Shaping an antibody Fv against SpoVG

The starting design was an antibody Fv modelled against septation protein SpoVG from Candidatus Omnitrophota. Every structure and binding effect described here was a computational prediction, not a measurement.

Target: MSFEIKVNRIHRLDPQIRNIKAFADIEISGAILVKGLQVLDGRNGLFVSMPRQKGKDNKWYETVRTMTPEAKDKVMSVVLEAYEAKTSE

Starting design: VH: EVQLVQSGAEVKKPGSSVKVSCKASGYIFRFYRLSWVRQAPGQGLEWMGEINLQRGKKYYAQKFQGRVTITADESTSTAYMELSSLRSEDTAVYYCARDVYDEDYFAYWGQGTLVTVSS VL: NFMLTQPHSVSESPGKTVTISCTRSSGSFGDYDVQWYQQRPGSAPTTVIYREEFRSSGVPDRFSGSIDSSSNSASLTISGLKTEDEADYYCQSSDDSTELMVFGGGTKLTVL

Predicted starting complex, target first:
């Protein structure tokens, strides 16, 4: 069975403040809500960062990870399309 | 569902140029970098360069600097690689390949385009 | 610039284990990811391992990747060899500061 991803929420930030452009929450197959994704403006352009948590060693660790390129593409596409849709308003 | 479909095989004379196309579908073209990689007969993979449409940037391997031009047409979702001043050692299969966003590896490859340079 | 060095060929019998090495000339594999690709004759490469250790979708768990920081080398290990594993294998890495991407010279795996 394929799984579906859609944006539950996207909250844009003022782009003049920092490289974080938006926060996003996604739903997986209407059953799992993953909170705390970020739209970032990185060296190679806009991308989507998975939720992370700071460990005791002060390093950041992903709490959610896509395990295939296809899943990563799907998360990125859905979130960036939603981000751009609100931008082009 | 991501597809990269390349133009057909070409036979060229030394000293001429070749332009290979790569039509992308199944994703938002401008969000991903696209690279060109070649493989001479019986030899290994050789990265030629990339285009980053979000940043408007192009990067070329030093070996090809000055001979290769990578361009793209966003309206047709098509990338192009042009190699000039062809020599017999440029005989190879040329691939376009797309990264996985913000990672430096190639998850999707075109079918390859054979370019033969012969007198 | 940096280089990735692989043995030209390796061979091993069905059911056995083979390891293909990839050594990086400068910059640490601890700081830069390594990928492994499989290429059968007449076909485009396909990803086997990305980010040192993760298998791509559909890749059997008998394929594994690892890093040895002390020798600055990466390894692709294939256990339970099958004749279908006969292919060319390439490592690939990059240098984010220069946007340079480099393939190793490739290793021909023969399953005898």
């Amino acid at each position: 069975m394929s799984f579906e991803i859609k944006v539950n929420r996207i909250h844009r930030l003022d782009p003049q403040i920092r490289n974080i452009k938006a926060f996003a929450d996604i739903e997986i197959s209407g059953a799992i809500l993953v909170k705390g994704l970020q739209v970032l403006d990185g060296r190679n352009g806009l991308f989507v960062s998975m939720p992370r948590q700071k460990g005791k060693d002060n390093k950041w660790y992903e709490t959610v990870r896509t395990m295939t390129p296809e899943a990563k593409d799907k998360v990125m596409s859905v979130v960036l399309e939603a981000y751009e849709a609100k931008t082009s308003e | 569902e991501v597809q990269l479909v390349q133009s057909g095989a070409e036979v060229k004379k030394p000293g001429s140029s070749v332009k290979v196309s790569c039509k992308a579908s199944g994703y938002i073209f401008r969000f991903y970098r696209l690279s060109w990689v070649r493989q001479a007969p019986g030899q290994g993979l050789e990265w030629m360069g990339e285009i980053n449409l979000q940043r408007g940037k192009k990067y070329y391997a030093q070996k090809f600097q000055g001979r290769v031009t990578i361009t793209a047409d966003e309206s047709t979702s098509t990338a192009y690689m042009e190699l000039s001043s062809l020599r017999s050692e440029d005989t190879a299969v040329y691939y376009c390949a797309r990264d996985v966003y913000d990672e430096d590896y190639f998850a999707y490859w075109g079918q390859g385009t054979l370019v033969t340079v012969s007198s | 610039n940096f280089m990735l060095t692989q043995p030209h060929s390796v061979s091993e019998s069905p059911g056995k284990t083979v390891t293909i090495s990839c050594t990086r000339s400068s910059g640490s594999f601890g700081d830069y990811d390594v990928q492994w690709y499989q290429q059968r004759p007449g076909s485009a490469p396909t990803t086997v391992i990305y980010r040192e250790e993760f298998r791509s979708s559909g890749v059997p768990d008998r394929f594994s990747g690892s890093i040895d920081s002390s020798s600055n080398s990466a390894s692709l290990t294939i256990s339970g060899l099958k004749t279908e594993d006969e292919a060319d294998y390439y490592c690939q890495s990059s240098d984010d500061s220069t946007e340079l991407m480099v393939f190793g010279g490739g290793t021909k795996l023969t399953v005898l």

Numbering runs sequentially along each chain, not by an antibody scheme. CDR-H1 lay along a target helix, with VH Tyr32 at target Asp73 and VH Arg30 at target Glu84. CDR-H2 met the target's Asp41 to Leu46 turn, and CDR-H3 reached both turn and helix. VL touched target Arg43 and the loop around target Arg65. Each design was made from, and compared with, the best so far, called the reference.

The first swap was VH D102L, at an aspartate that rested on target Phe47. Against the starting design, it likely lost on binding and was dropped. No reliable pose emerged, so contacts could not explain why leucine, usually a good partner for an aromatic ring, fared worse.

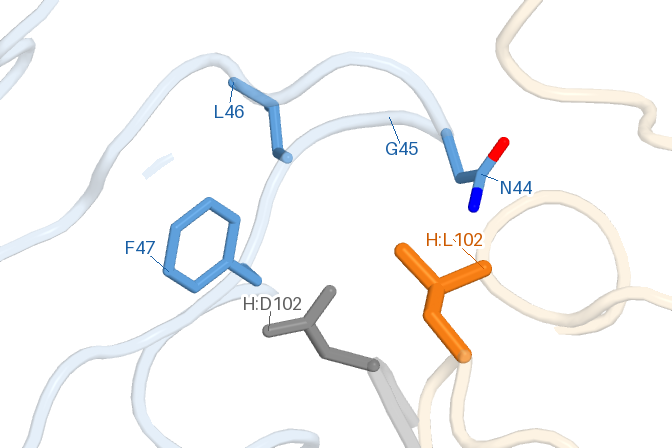
VH D102L, with the old side chain gray, the new one orange, and target Asn44 to Phe47 blue. Throughout, dashed lines are the polar contacts of just the one model drawn; the text counts only contacts that most of the models share.

VH Y101P replaced a tyrosine that hydrogen-bonded to the target's Gly45 backbone and lay against its Leu46, Phe47 and Met76. Here the swap raised predicted binding and became the reference. Proline kept only the Met76 contact, but VH Ile28 gained target Ser77, and VH Tyr108 bonded to target Glu70 and took over target Pro69 from VH Val100 and Tyr105. Proline's restricted backbone may have held CDR-H3 in a useful shape.

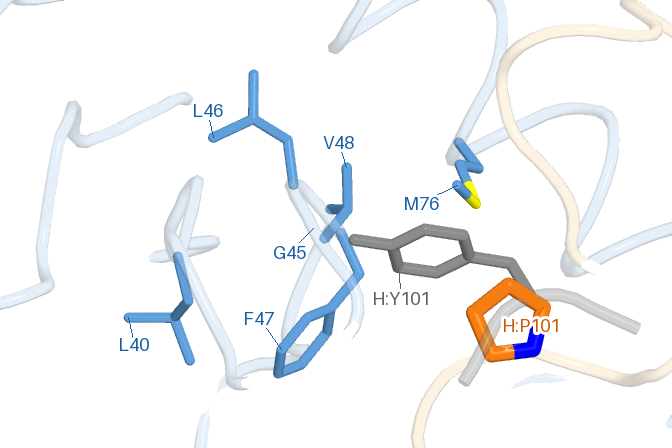
VH Y101P near target Gly45, Leu46, Phe47 and Met76.

VH R98H/Y105G altered an arginine salt-bridged to target Asp73 and a tyrosine that grazed target Pro69. Within the binder, these changes greatly decreased predicted affinity, and the complex could not be placed with confidence. Histidine, shorter and mostly neutral, probably could not sustain the bridge, though glycine may also have loosened the loop.

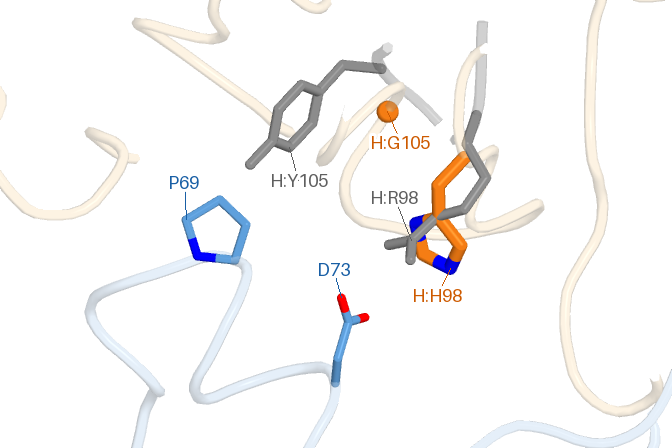
VH R98H/Y105G near target Pro69 and Asp73.

VH R98F/P101L changed the same arginine and the proline lying against target Met76. With these swaps, the binder was predicted to hold the target far less firmly. Again there was no dependable pose. Losing the positive partner of target Asp73 was a plausible shared cause, although neither design changed VH Arg98 alone.

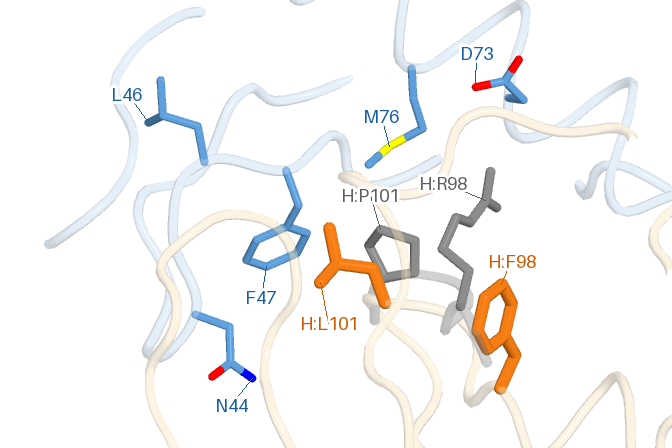
VH R98F/P101L near target Phe47, Asp73 and Met76.

In VH F31Y/VL D96S, the old phenylalanine covered target Met76, Leu80, Glu81 and Glu84, while the aspartate only brushed target Arg43. This design outperformed the reference in modelled binding and replaced it. VH Tyr31 kept most of the packing and added a hydrogen bond to target Glu84, VL Ser96 stayed marginal, and VH Tyr108 lost its bond to target Glu70. A hydroxyl-tipped ring plausibly suited a hydrophobic patch with an acidic edge, but the swaps were not separated.

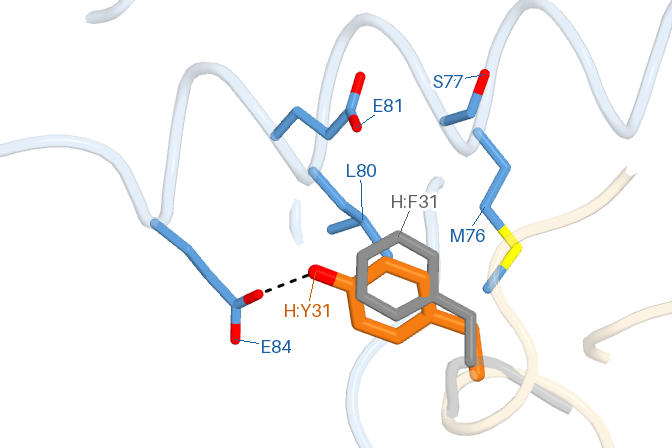
VH F31Y near target Met76, Leu80, Glu81 and Glu84.

VH N52V/VL F54E/VL E99Y replaced an asparagine hydrogen-bonded to target Asn44, a phenylalanine against target Arg65, and a glutamate paired with target Arg43. The computed outcome for target engagement was essentially no change, so the reference stayed. VH Val52 and VL Tyr99 traded polar bonds for packing, while VL Glu54 formed a salt bridge with target Arg65. VH Asp102 and Tyr108 also engaged target Lys72 and Glu70, respectively. Gains and losses may have cancelled.

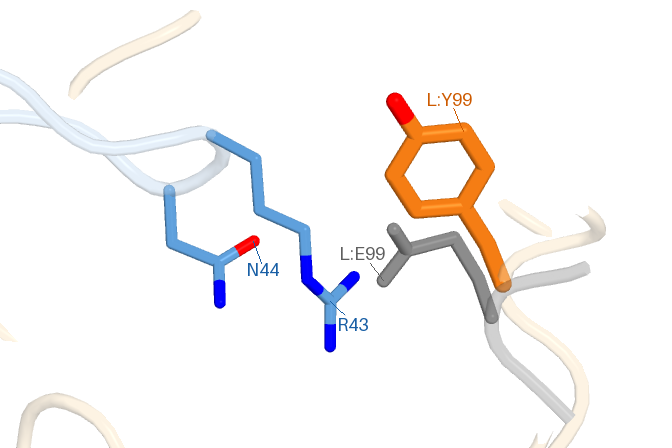
VL E99Y near target Arg43 and Asn44.

VH N52V/VH R55K/VL S94Y changed that asparagine again, an arginine bound to target Asp41 and the backbone of target Gly42 and Arg43, and a serine without a lasting contact. Against the reference, it likely won on binding and was carried forward. VH Val52 leaned on target Asn44, VH Lys55 kept the salt bridge without the backbone bonds, and VL Tyr94 hydrogen-bonded to target Arg43. VL Asp31 gained a bridge to target Lys59 as VH Glu103 lost one to target Lys72. Wider VL involvement may have helped, though no swap was isolated.

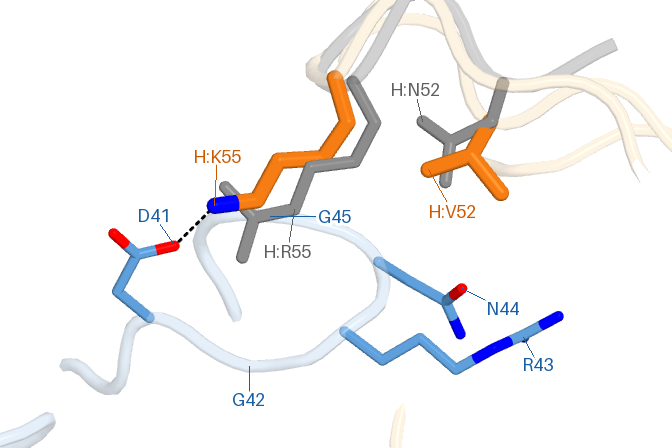
VH N52V/R55K beside target Asp41 to Gly45.

In VH Y32M/R33H/V100S, the tyrosine had hydrogen-bonded to target Asp73 and touched target Met76, the arginine had sat near the like-charged target Arg43, and the valine had skimmed target Pro69 and Lys72. Here the swaps sharply lowered predicted binding. VH Met32 found no stable partner, the other new residues made only faint contact, and VH Tyr31 lost target Met76. New contacts from VH Tyr27 and Lys57 apparently could not compensate, and the missing tyrosine seemed the likeliest cause.

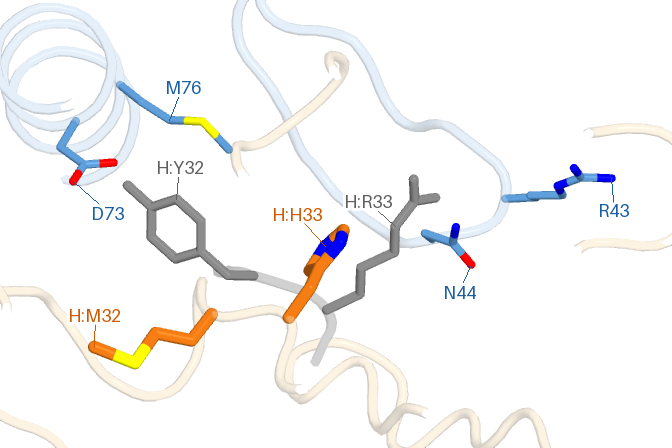
VH Y32M/R33H near target Arg43, Asn44, Asp73 and Met76.

VH Y32E/VL Y94G removed the tyrosines bonded to target Asp73 and Arg43. With this pair, the binder was expected to hold the target much less firmly, and its placement became uncertain. Glutamate beside target Asp73 would probably be repelled, though the glycine may have contributed too.

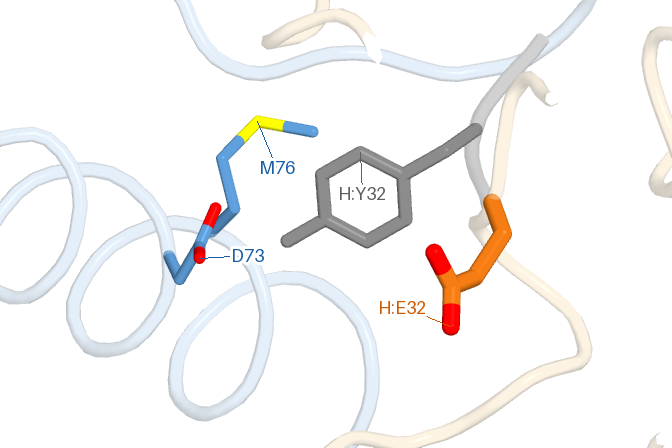
VH Y32E near target Asp73 and Met76.

VH P101G exchanged only the proline resting on target Met76. The binder carrying it underperformed the reference in computed binding. Glycine scarcely reached that methionine, and although VH Glu103 and Asp104 gained salt bridges, VL Glu99 lost its own to target Arg43. Since proline beat both tyrosine and glycine, rigidity with some hydrophobic contact probably mattered more than smallness.

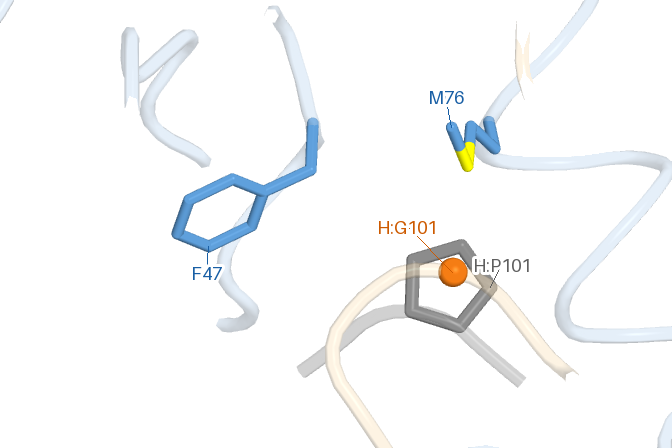
VH P101G near target Phe47 and Met76.

VH D104Y replaced an aspartate with no persistent target contact. The predicted outcome for engagement was no real change, and the swap was not kept. Tyrosine also stayed off the target, which probably explained the tie, despite a new bridge from VL Arg51 to target Glu62.

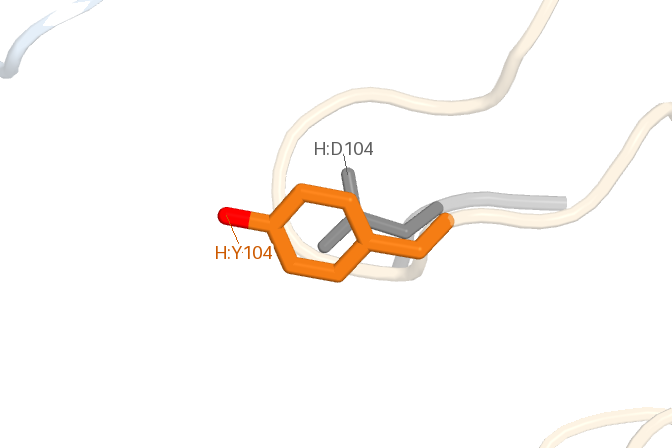
VH D104Y, with no target residue close enough to draw.

VH Y31W/VH P101L/VL Y32D changed the tyrosine bonded to target Glu84, the proline on target Met76, and a tyrosine grazing target Tyr61. Against the reference, it likely lost on binding. VH Trp31 retained target Leu80 and Glu84 but lost the hydrogen bond and target Met76, while VH Leu101 touched target Phe47 and Met76. Salt bridges appeared elsewhere, but a poorer helix fit or a looser CDR-H3 may have outweighed them.

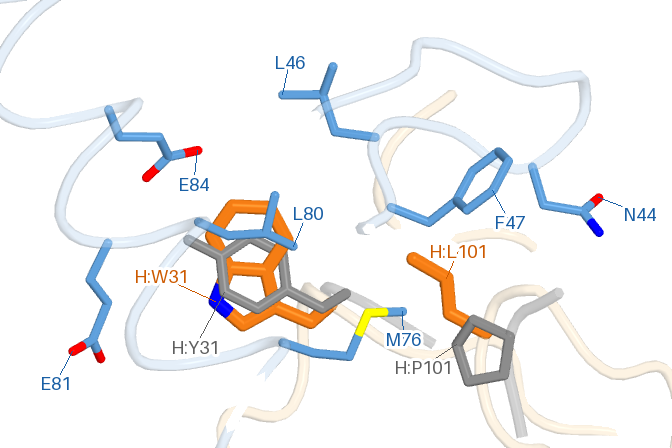
VH Y31W/P101L near target Phe47, Met76, Leu80 and Glu84.

In VH D102L/VH Y108E/VL D31E, the VH aspartate had touched target Phe47 and bridged to target Arg52, the tyrosine had met target Pro69 and Glu70, and the VL aspartate had paired with target Lys59. These changes greatly decreased the binder's modelled affinity, leaving no trustworthy pose. Leucine at VH 102 had already hurt alone, and a glutamate near target Glu70 may have added repulsion.

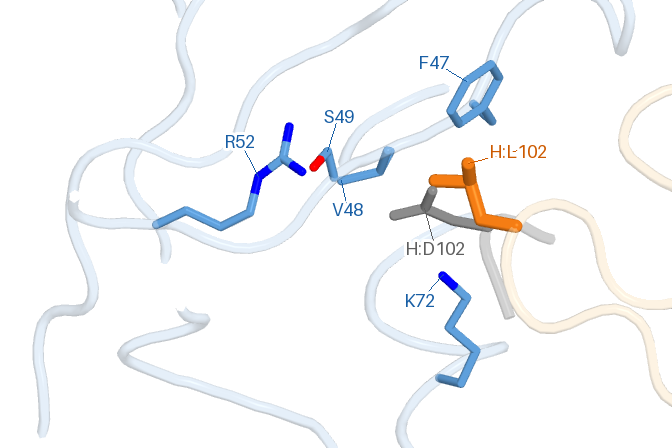
VH D102L near target Phe47, Arg52 and Lys72.

VH R33Q removed a positive charge lying close to target Arg43. With it, the binder was predicted to hold the target about as firmly, so arginine stayed. Glutamine settled against target Asn44, and the tie suggested that the neighbouring like charges had cost little.

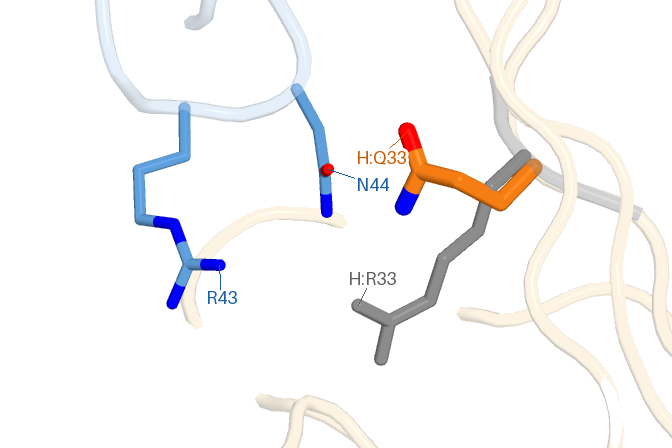
VH R33Q near target Arg43 and Asn44.

VH V100A/VL D33P/VL T98L changed a valine that skimmed target Pro69 and Lys72, along with VL residues lacking stable contacts. This design outperformed the reference in predicted binding and took its place. Alanine only brushed target Lys72, and neither new VL residue engaged. However, VH Arg33 and Pro101 now met target Asn44, the proline also through a backbone hydrogen bond, while the bridge to target Lys59 disappeared. The benefit was perhaps indirect, through loop shape.

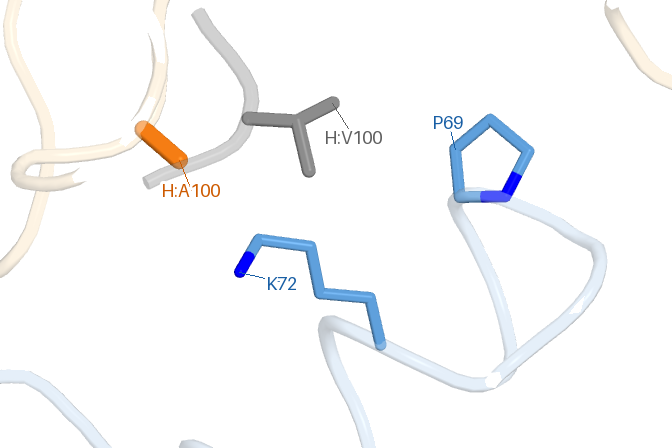
VH V100A near target Pro69 and Lys72.

VH R30K replaced an arginine salt-bridged to target Glu84. Here the swap kept computed binding roughly steady and was not adopted. Lysine made the same bridge, suggesting that either positive side chain would serve.

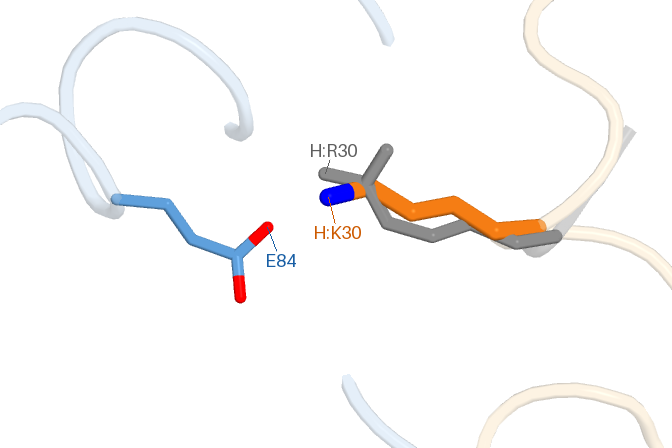
VH R30K near target Glu84.

VH I28R/VL Y94D changed an isoleucine lying on target Ser77 and Glu81 and the tyrosine bonded to target Arg43. Within the binder, the pair steeply decreased expected affinity. Both new charges looked complementary to nearby target residues, but without a credible pose the cause stayed unclear. Charge may simply have been no substitute for fit.

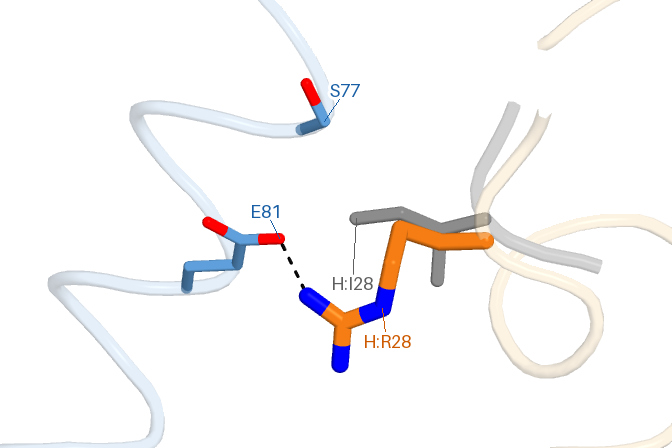
VH I28R near target Ser77 and Glu81.

VH D99S/VL F54Y replaced an aspartate without a steady target partner and the phenylalanine against target Arg65. With these swaps, the binder was predicted to hold the target more firmly and became the reference. VH Ser99 stayed out of contact, VL Tyr54 kept the ring on target Arg65, and VL Ser96 lost its packing against target Arg43. The contacts did not explain the gain.

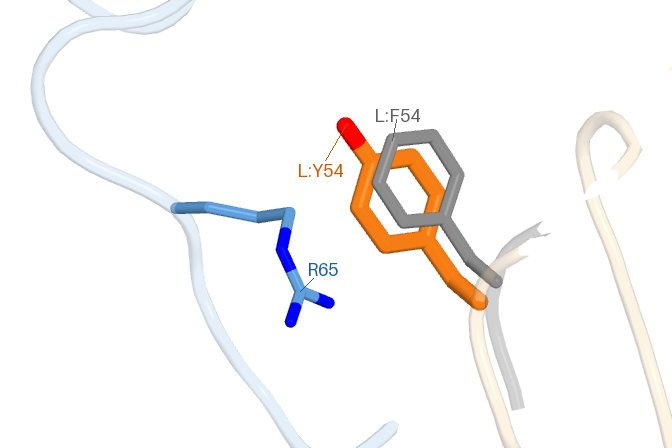
VL F54Y near target Arg65.

That design was the best overall, with a confidently modelled interface and predicted binding far better than the start. It carried VH F31Y/N52V/R55K/D99S/V100A/Y101P and VL D33P/F54Y/S94Y/D96S/T98L.

Final design: VH: EVQLVQSGAEVKKPGSSVKVSCKASGYIFRYYRLSWVRQAPGQGLEWMGEIVLQKGKKYYAQKFQGRVTITADESTSTAYMELSSLRSEDTAVYYCARSAPDEDYFAYWGQGTLVTVSS VL: NFMLTQPHSVSESPGKTVTISCTRSSGSFGDYPVQWYQQRPGSAPTTVIYREEYRSSGVPDRFSGSIDSSSNSASLTISGLKTEDEADYYCQSYDSSLELMVFGGGTKLTVL

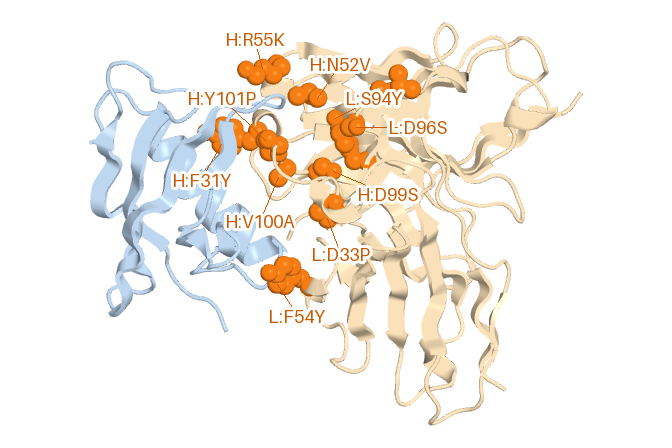
The final complex, with the target pale blue, the binder pale orange, and side chains that differ from the start as orange spheres.

Along the target helix, the predictions favored tyrosines at VH 31 and 32, covering target Met76 and Leu80 while hydrogen-bonding to target Glu84 and Asp73. They also favored positive partners for those acids, arginine at VH 98 and arginine or lysine at VH 30, with VH Ile28 packed alongside. In CDR-H3, single swaps supported proline at VH 101 and aspartate at VH 102, both ending up against target Phe47. At the target's turn, the best model placed VH Lys55 at Asp41, VL Glu99 at Arg43, VH Val52 at Asn44 and VH Gln54 at Leu46, while an aromatic ring at VL 54 covered target Arg65.

The predictions disfavored tyrosine or glycine at VH 101 and leucine at VH 102. The largest losses came from combinations that removed VH Tyr32, VH Arg98, VH Asp102 with Tyr108, or VH Ile28 with VL Tyr94, so those residues looked safest to keep, even though blame could not be assigned singly.